User: The target is a bacterial DNA polymerase.

Target sequence: MTKPIVWVHGDCLSPYNPGLQKYPDAPAIWVWDEALIDEWQLSLKRVTFIYECLLELPVVIRRGDVAQEILAFAREHDGNLVVTANSPSPRFDDICNQIEGFIAVETLEVEPFFDYDGYIDLKRFSRYWKVAQNYVFE

Starting minibinder: GLREEIDNLQIQYEYLVKIGKIKSHKIIYVLIPARNAADYLIEKNIFDKEEIKAIEDFIKKVKEYFKKLLN

Predicted complex (target, then binder):
Amino acid sequence: MTKPIVWVHGDCLSPYNPGLQKYPDAPAIWVWDEALIDEWQLSLKRVTFIYECLLELPVVIRRGDVAQEILAFAREHDGNLVVTANSPSPRFDDICNQIEGFIAVETLEVEPFFDYDGYIDLKRFSRYWKVAQNYVFE
Amino acid sequence: GLREEIDNLQIQYEYLVKIGKIKSHKIIYVLIPARNAADYLIEKNIFDKEEIKAIEDFIKKVKEYFKKLLN
Repeated sequence: MTKPIVWVHGDCLSPYNPGLQKYPDAPAIWVWDEALIDEWQLSLKRVTFIYECLLELPVVIRRGDVAQEILAFAREHDGNLVVTANSPSPRFDDICNQIEGFIAVETLEVEPFFDYDGYIDLKRFSRYWKVAQNYVFE
Repeated sequence: GLREEIDNLQIQYEYLVKIGKIKSHKIIYVLIPARNAADYLIEKNIFDKEEIKAIEDFIKKVKEYFKKLLN
């Protein structure tokens, strides 16, 4: 029996997160990356913006080592699958690799929340922007 | 740098949301990928004209959009 948990991260911080859409009843987690916070790579305005977004999402908020907090959250909920939106960030890949040592990870492509069903390359901004620019300035 | 310009747009977006000029979250779906693309170019020390031009075009169009909302 598949028991997913959803990991929401800063590269897909919205109610349209594909993990939240696919598994709306699953426990969901956000982790404040302690290493990034301790190194001041997030400005106060960025932290405030992220927090305000999180208030509108059905997520449990943790702080620490991202992979370890996700694994702990999965154990708390008897989760056997971590579901998350894909990201081109190397840090995202590193975190997924750490988790995959213990629990399967399902990475979902971020669907544009605008109504376009053609090919979209979320890992190449020049191709993504050609499509997205037609939908974001309503 | 491009990353700094995107961060400034993020701040202005947050302000416009706070004062009620923007109610849609659509722009955030492009701000995050733009930031990640800029970070990738810096991290890998890559000169990719097509990616740079797309990020610059994004910045320009968002600035123009924000100006319209403030007028």

All structures and binding outcomes here are computed predictions, not assay results.

What happens when binder isoleucine 32 goes to valine?

Expert: Ile32 rests against target Asp11. The mutation leaves the score about level, so the starting design stays. The shorter valine has no steady contact, suggesting that this touch matters little.

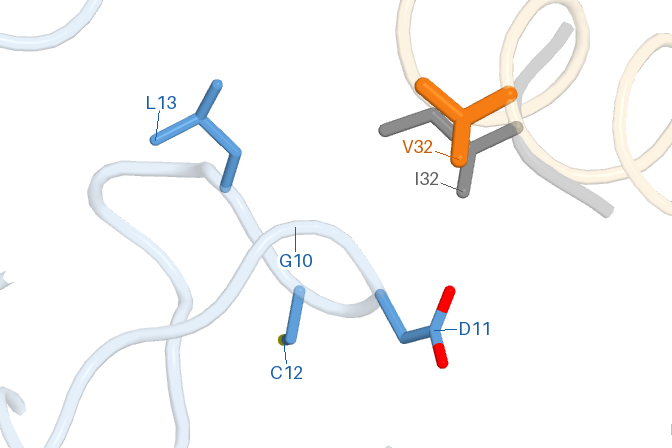
Isoleucine 32 to valine near target Asp11 and Leu13, with the old side chain gray, the new one orange and target residues blue. Throughout, dashed lines are the polar contacts of just the one model drawn; the discussion ignores those that don't recur across predictions.

User: And valine 30 to aspartate?

Expert: Val30 sits among target Phe125, Tyr128, Trp129 and Val136. The variant roughly ties and is not kept. Aspartate retains only Val136, but the pose shifts and binder Asp7 forms a salt bridge with target Arg46, perhaps compensating.

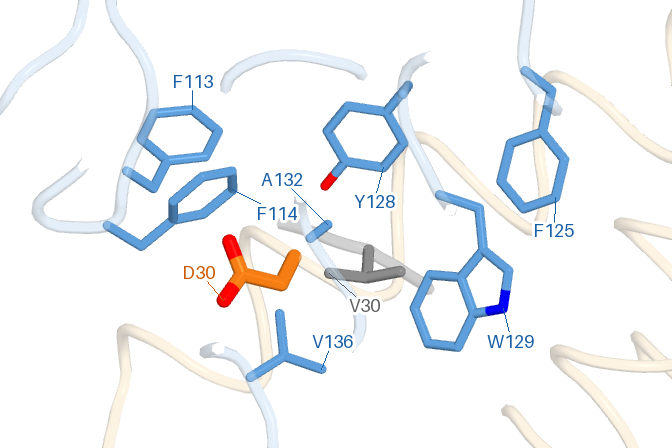
Valine 30 to aspartate, with target Phe125, Tyr128, Trp129 and Val136.

User: What about tyrosine 29 to histidine with phenylalanine 58 to tyrosine?

Expert: Tyr29 touches target Phe113 and makes a backbone hydrogen bond to Tyr128; Phe58 meets target Phe125 and Trp129. The score is about unchanged, and neither mutation is adopted. No reliable pose emerges, so contacts cannot explain the tie.

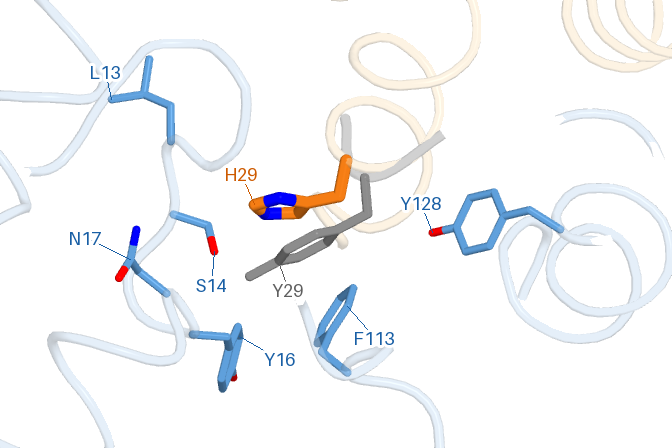
Tyrosine 29 to histidine, overlaid on the earlier pose near target Phe113 and Tyr128.

User: Histidine 25 to tyrosine?

Expert: His25, in a binder loop, has no steady target contact. This round is also about even, leaving the start in place. Tyrosine only grazes target Tyr16, probably too lightly to matter.

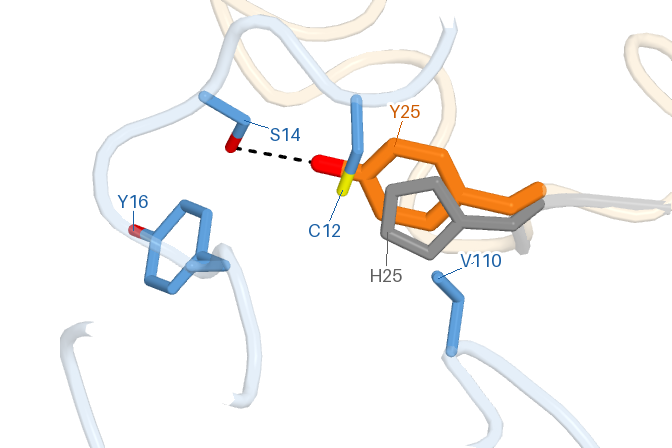
Histidine 25 to tyrosine near target Tyr16, with the old binder overlaid on the new pose.

User: Glutamate 43 to phenylalanine?

Expert: Glu43, on the binder's second helix, has no steady partner. The variant is superior by the score and becomes the best design so far. The ring lies against target Trp40, and in a shifted pose binder Arg3 hydrogen-bonds to that tryptophan's backbone. Either the aromatic packing or the repositioning may be responsible.

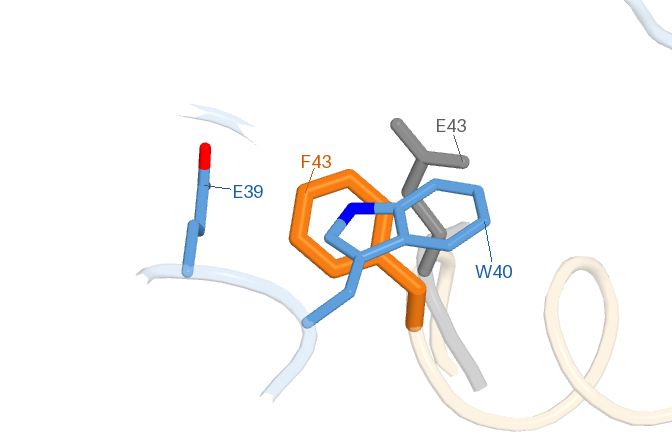
Glutamate 43 to phenylalanine near target Trp40, with the old binder overlaid on the new pose.

User: What of glutamine 10 to glycine, isoleucine 28 to lysine and phenylalanine 43 back to glutamate?

Expert: Gln10 and Ile28 touch target Phe49, while Phe43 touches target Trp40. By the score this combination is superior, and all three carry forward. Gly10 only brushes Phe49, whereas Lys28 lies along target Phe49 and Cys53 and pairs with Glu56. Glu43 keeps the Trp40 contact and pairs with target Arg91. The new salt bridges plausibly help, though no mutation is isolated.

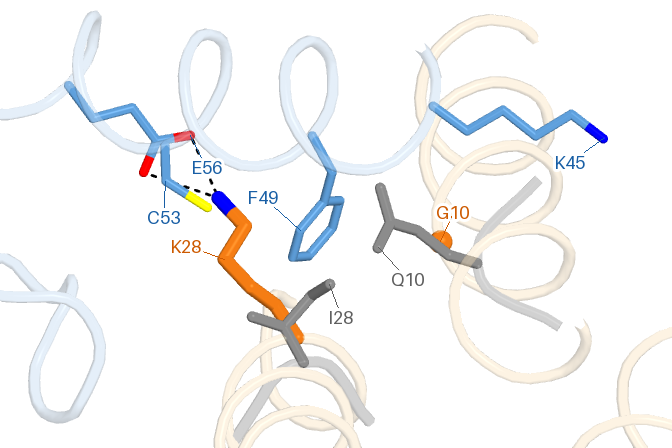
Isoleucine 28 to lysine and glutamine 10 to glycine, with target Phe49, Cys53 and Glu56.

User: Aspartate 39 to alanine?

Expert: Asp39 lightly touches target Arg46. The alanine variant is inferior by the score and is dropped. Alanine meets target Trp40, but the pose shifts, and binder Asp7 and Asn8 lose hydrogen bonds to target Ser43 and Lys45. A negative charge near Arg46 may help hold the binder in position.

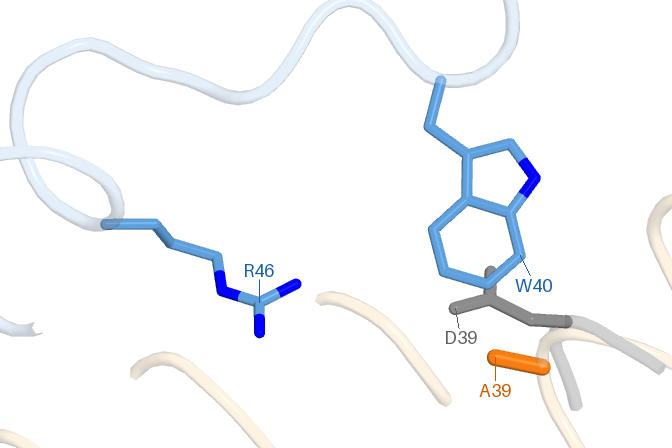
Aspartate 39 to alanine, with target Trp40 and Arg46.

User: Phenylalanine 58 to alanine?

Expert: Phe58, on the third helix, leans on target Phe125 and Trp129. The score marks alanine as inferior, so phenylalanine stays. Alanine still reaches both, but binder Val30 loses target Phe113, Phe125 and Tyr128. Bulk here probably supports the surrounding hydrophobic cluster.

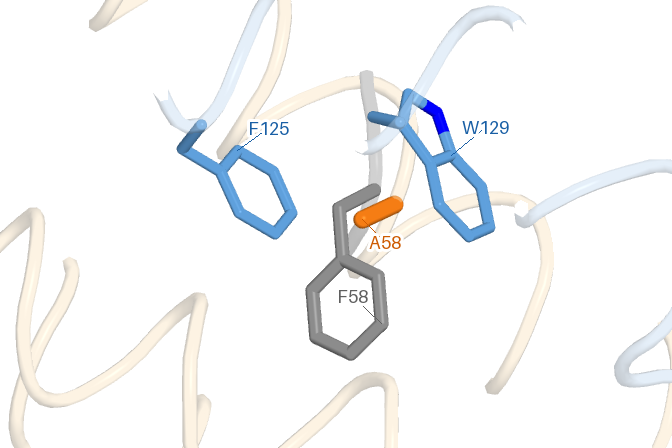
Phenylalanine 58 to alanine, with target Phe125 and Trp129.

User: Isoleucine 42 to tryptophan?

Expert: Ile42 contacts target Trp40. Superior by the score, this variant becomes the best design so far. Trp42 spans target Trp40 and Gln41, and its broader surface seems to outweigh losing the bridge from binder Glu43 to target Arg91.

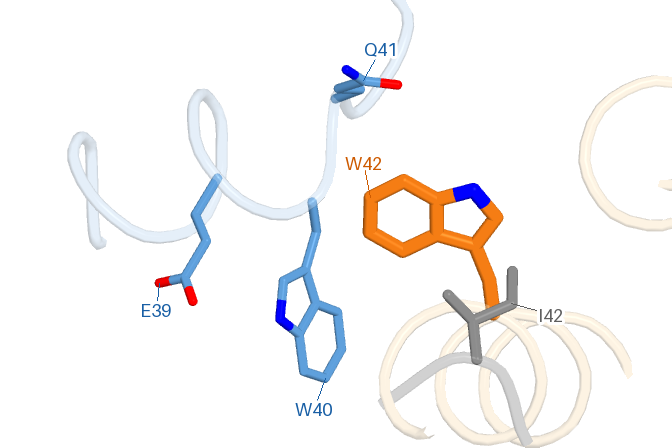
Isoleucine 42 to tryptophan, with target Trp40 and Gln41.

User: How about isoleucine 27 to phenylalanine, proline 33 to valine and asparagine 36 to arginine?

Expert: Ile27 touches target Val136, and Pro33 target Phe125 and Tyr128. Asn36 hydrogen-bonds to target Asp11, Arg46 and the Gly10 backbone. The result is far inferior by the score and is discarded. Phe27 adds target Phe137 and Val33 keeps proline's partners. Arg36 trades asparagine's bonds for one to the target's Leu122 backbone, resting against Asp11 and Pro88. Losing that compact polar network is one possible cause.

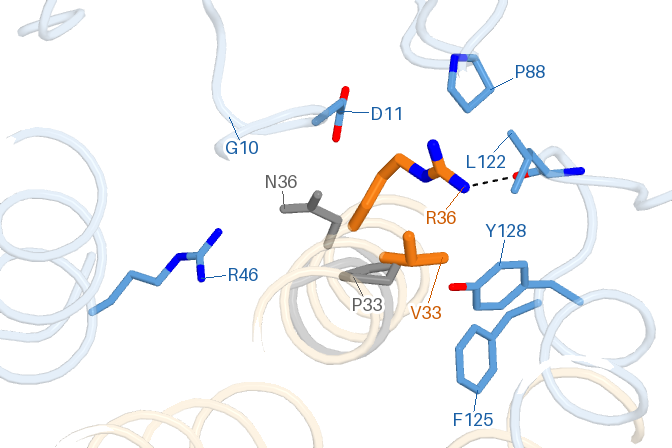
Asparagine 36 to arginine and proline 33 to valine, with target Gly10, Asp11, Leu122 and Phe125.

User: Glutamate 14 to leucine with arginine 35 to methionine?

Expert: Both sit near like charges: Glu14 by target Glu52, Arg35 against target Arg46. The pair proves superior by the score, giving a new best design so far. Leu14 nestles against target Thr48, Phe49 and Glu52, and Met35 against target Arg46 and Phe49. Binder Asp7 also gains a salt bridge to Arg46. Together the mutations likely replace repulsion with nonpolar packing.

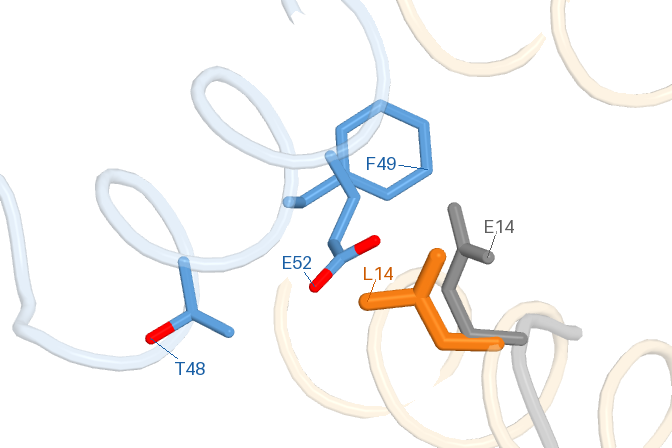
Glutamate 14 to leucine, with target Thr48, Phe49 and Glu52.

User: Leucine 14 to arginine with glutamate 51 to leucine?

Expert: Leu14 holds that same patch. Glu51 forms a salt bridge with target Arg124 and hydrogen-bonds to Ser126 and the backbone of Phe125 and Ser126. This design is inferior by the score and is set aside. Arg14 pairs with target Glu52 but leaves Thr48 and Phe49; Leu51 touches target Leu122 and Phe125 without polar bonds. Either loss could outweigh the new bridge.

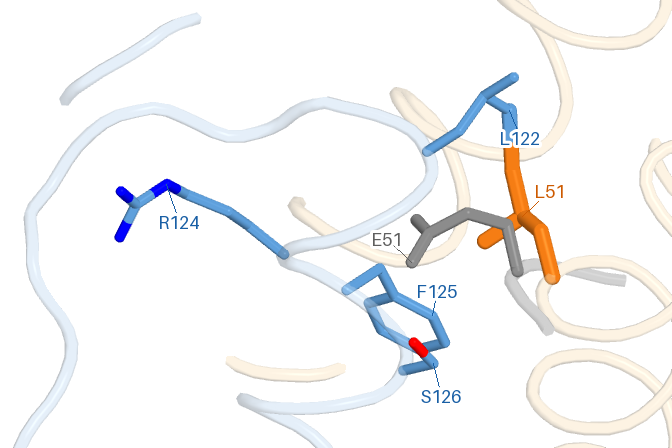
Glutamate 51 to leucine, with target Arg124, Phe125 and Ser126.

User: Alanine 34 to aspartate with isoleucine 55 to serine?

Expert: Both old residues press against target Phe125. By the score the variant is far inferior, and it is not kept. Its pose is too uncertain to read, but polar side chains probably make a poor pocket for that ring.

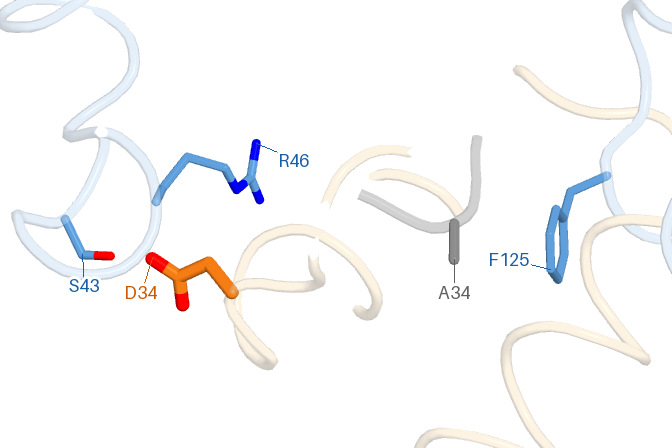
Alanine 34 to aspartate, overlaid on the earlier pose near target Phe125.

User: Phenylalanine 58 to isoleucine?

Expert: Phe58 still contacts target Phe125 and Trp129. The designs score comparably, so phenylalanine remains. Isoleucine keeps both partners. Given the alanine result, hydrophobic bulk seems more important here than aromaticity.

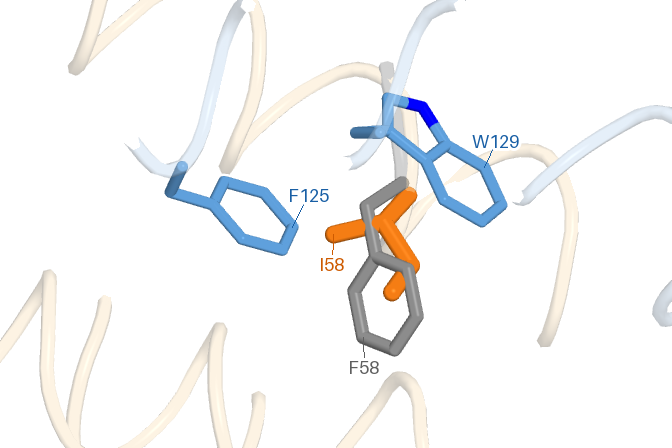
Phenylalanine 58 to isoleucine, with target Phe125 and Trp129.

User: Isoleucine 27 to tyrosine with methionine 35 to phenylalanine?

Expert: Ile27 touches target Val136 and Phe137, and Met35 target Arg46 and Phe49. The pair comes out inferior by the score and is dropped. Tyr27 hydrogen-bonds to Val136's backbone but loses Phe137. Phe35 keeps methionine's partners, while binder Asp7 loses its packing against Arg46. Rigid rings may fit less well, though their separate effects are unknown.

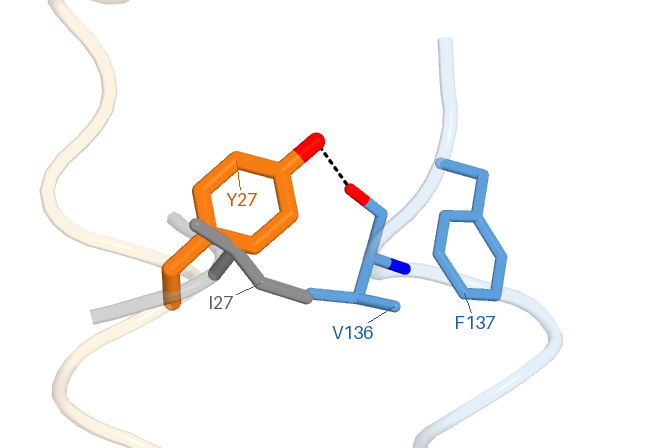
Isoleucine 27 to tyrosine, with target Val136 and Phe137.

User: Glutamate 50 to lysine?

Expert: Glu50 forms salt bridges with target Arg124 and Arg127 and touches Ser126. The score hardly moves, and glutamate stays. Lysine merely skims Ser126, so those bridges appear dispensable, perhaps because water competes for the charges.

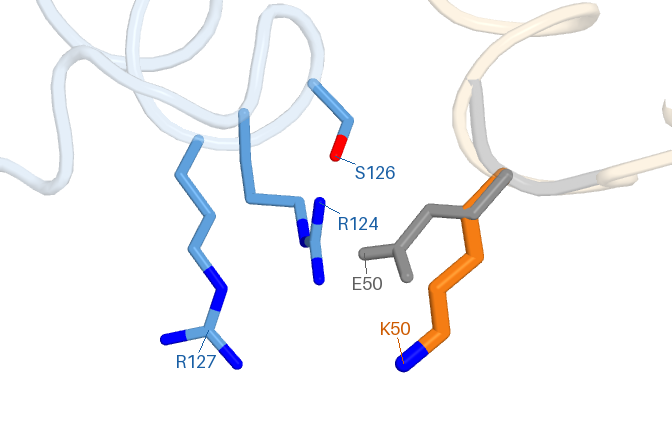
Glutamate 50 to lysine, with target Arg124, Ser126 and Arg127.

User: Arginine 3 to leucine, glycine 10 to serine and asparagine 36 to leucine?

Expert: Arg3 hydrogen-bonds to the target's Trp40 backbone near Arg46, Gly10 grazes target Phe49, and Asn36 bonds to target Gly10 and Asp11. Far inferior by the score, this set is discarded. Leu3 scarcely reaches Arg46, Ser10 meets Phe49, and Leu36 touches Asp11 without hydrogen bonding. Lost polar bonds are a likely cause, though Asn36 again changes alongside other residues.

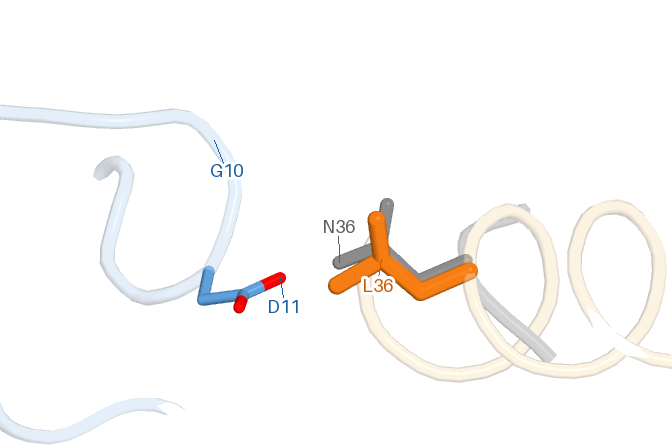
Asparagine 36 to leucine, with target Gly10 and Asp11.

User: Tyrosine 29 to leucine, methionine 35 to glutamate and phenylalanine 58 to valine?

Expert: Tyr29 covers target Ser14, Pro15, Tyr16 and Phe113, with a backbone bond to Tyr128. Met35 meets target Arg46 and Phe49, and Phe58 target Phe125 and Trp129. The score places this variant as far inferior, so nothing carries forward. No dependable pose is predicted, and reduced hydrophobic packing is only a guess at the cause.

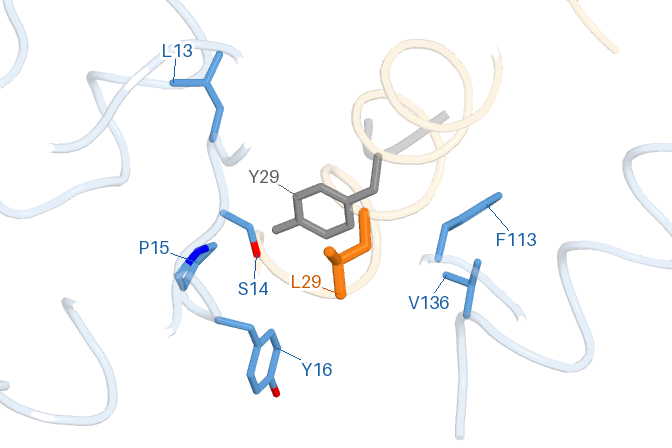
Tyrosine 29 to leucine, with target Ser14, Pro15, Tyr16 and Phe113.

User: Which design is best overall, and what does this target want?

Expert: The best is far superior to the start by the score, with a confidently predicted interface. It carries glutamine 10 to glycine, glutamate 14 to leucine, isoleucine 28 to lysine, arginine 35 to methionine and isoleucine 42 to tryptophan.

Final sequence: GLREEIDNLGIQYLYLVKIGKIKSHKIKYVLIPAMNAADYLWEKNIFDKEEIKAIEDFIKKVKEYFKKLLN

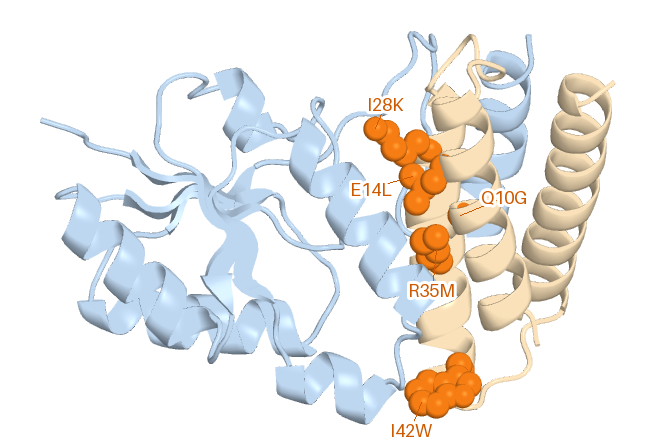
The final complex, with the target pale blue, the binder pale orange and side chains that differ from the start as orange spheres.

The predictions favor nonpolar cover for the target's aromatic residues. Binder Ala34, Ile55 and a bulky hydrophobe at 58 surround target Phe125. Binder Leu14 and Met35 cover target Phe49, and a broad ring at binder position 42 suits target Trp40.

Around these patches, they favor matched polar partners: binder Asn36 for target Gly10 and Asp11, binder Asp39 for target Arg46, binder Glu51 for target Arg124 through Ser126, and binder Lys28 for target Glu56. Of all these preferences, only those at 39, 42 and 58 rest on single mutations.

Binder positions 25, 32 and 50 tolerate the substitutions tried. The predictions argue against alanine at 39 or 58 and, less directly, against like charges beside target Arg46 and Glu52, polar residues at binder 34 and 55, and giving up the hydrogen bonds at binder 36 and 51.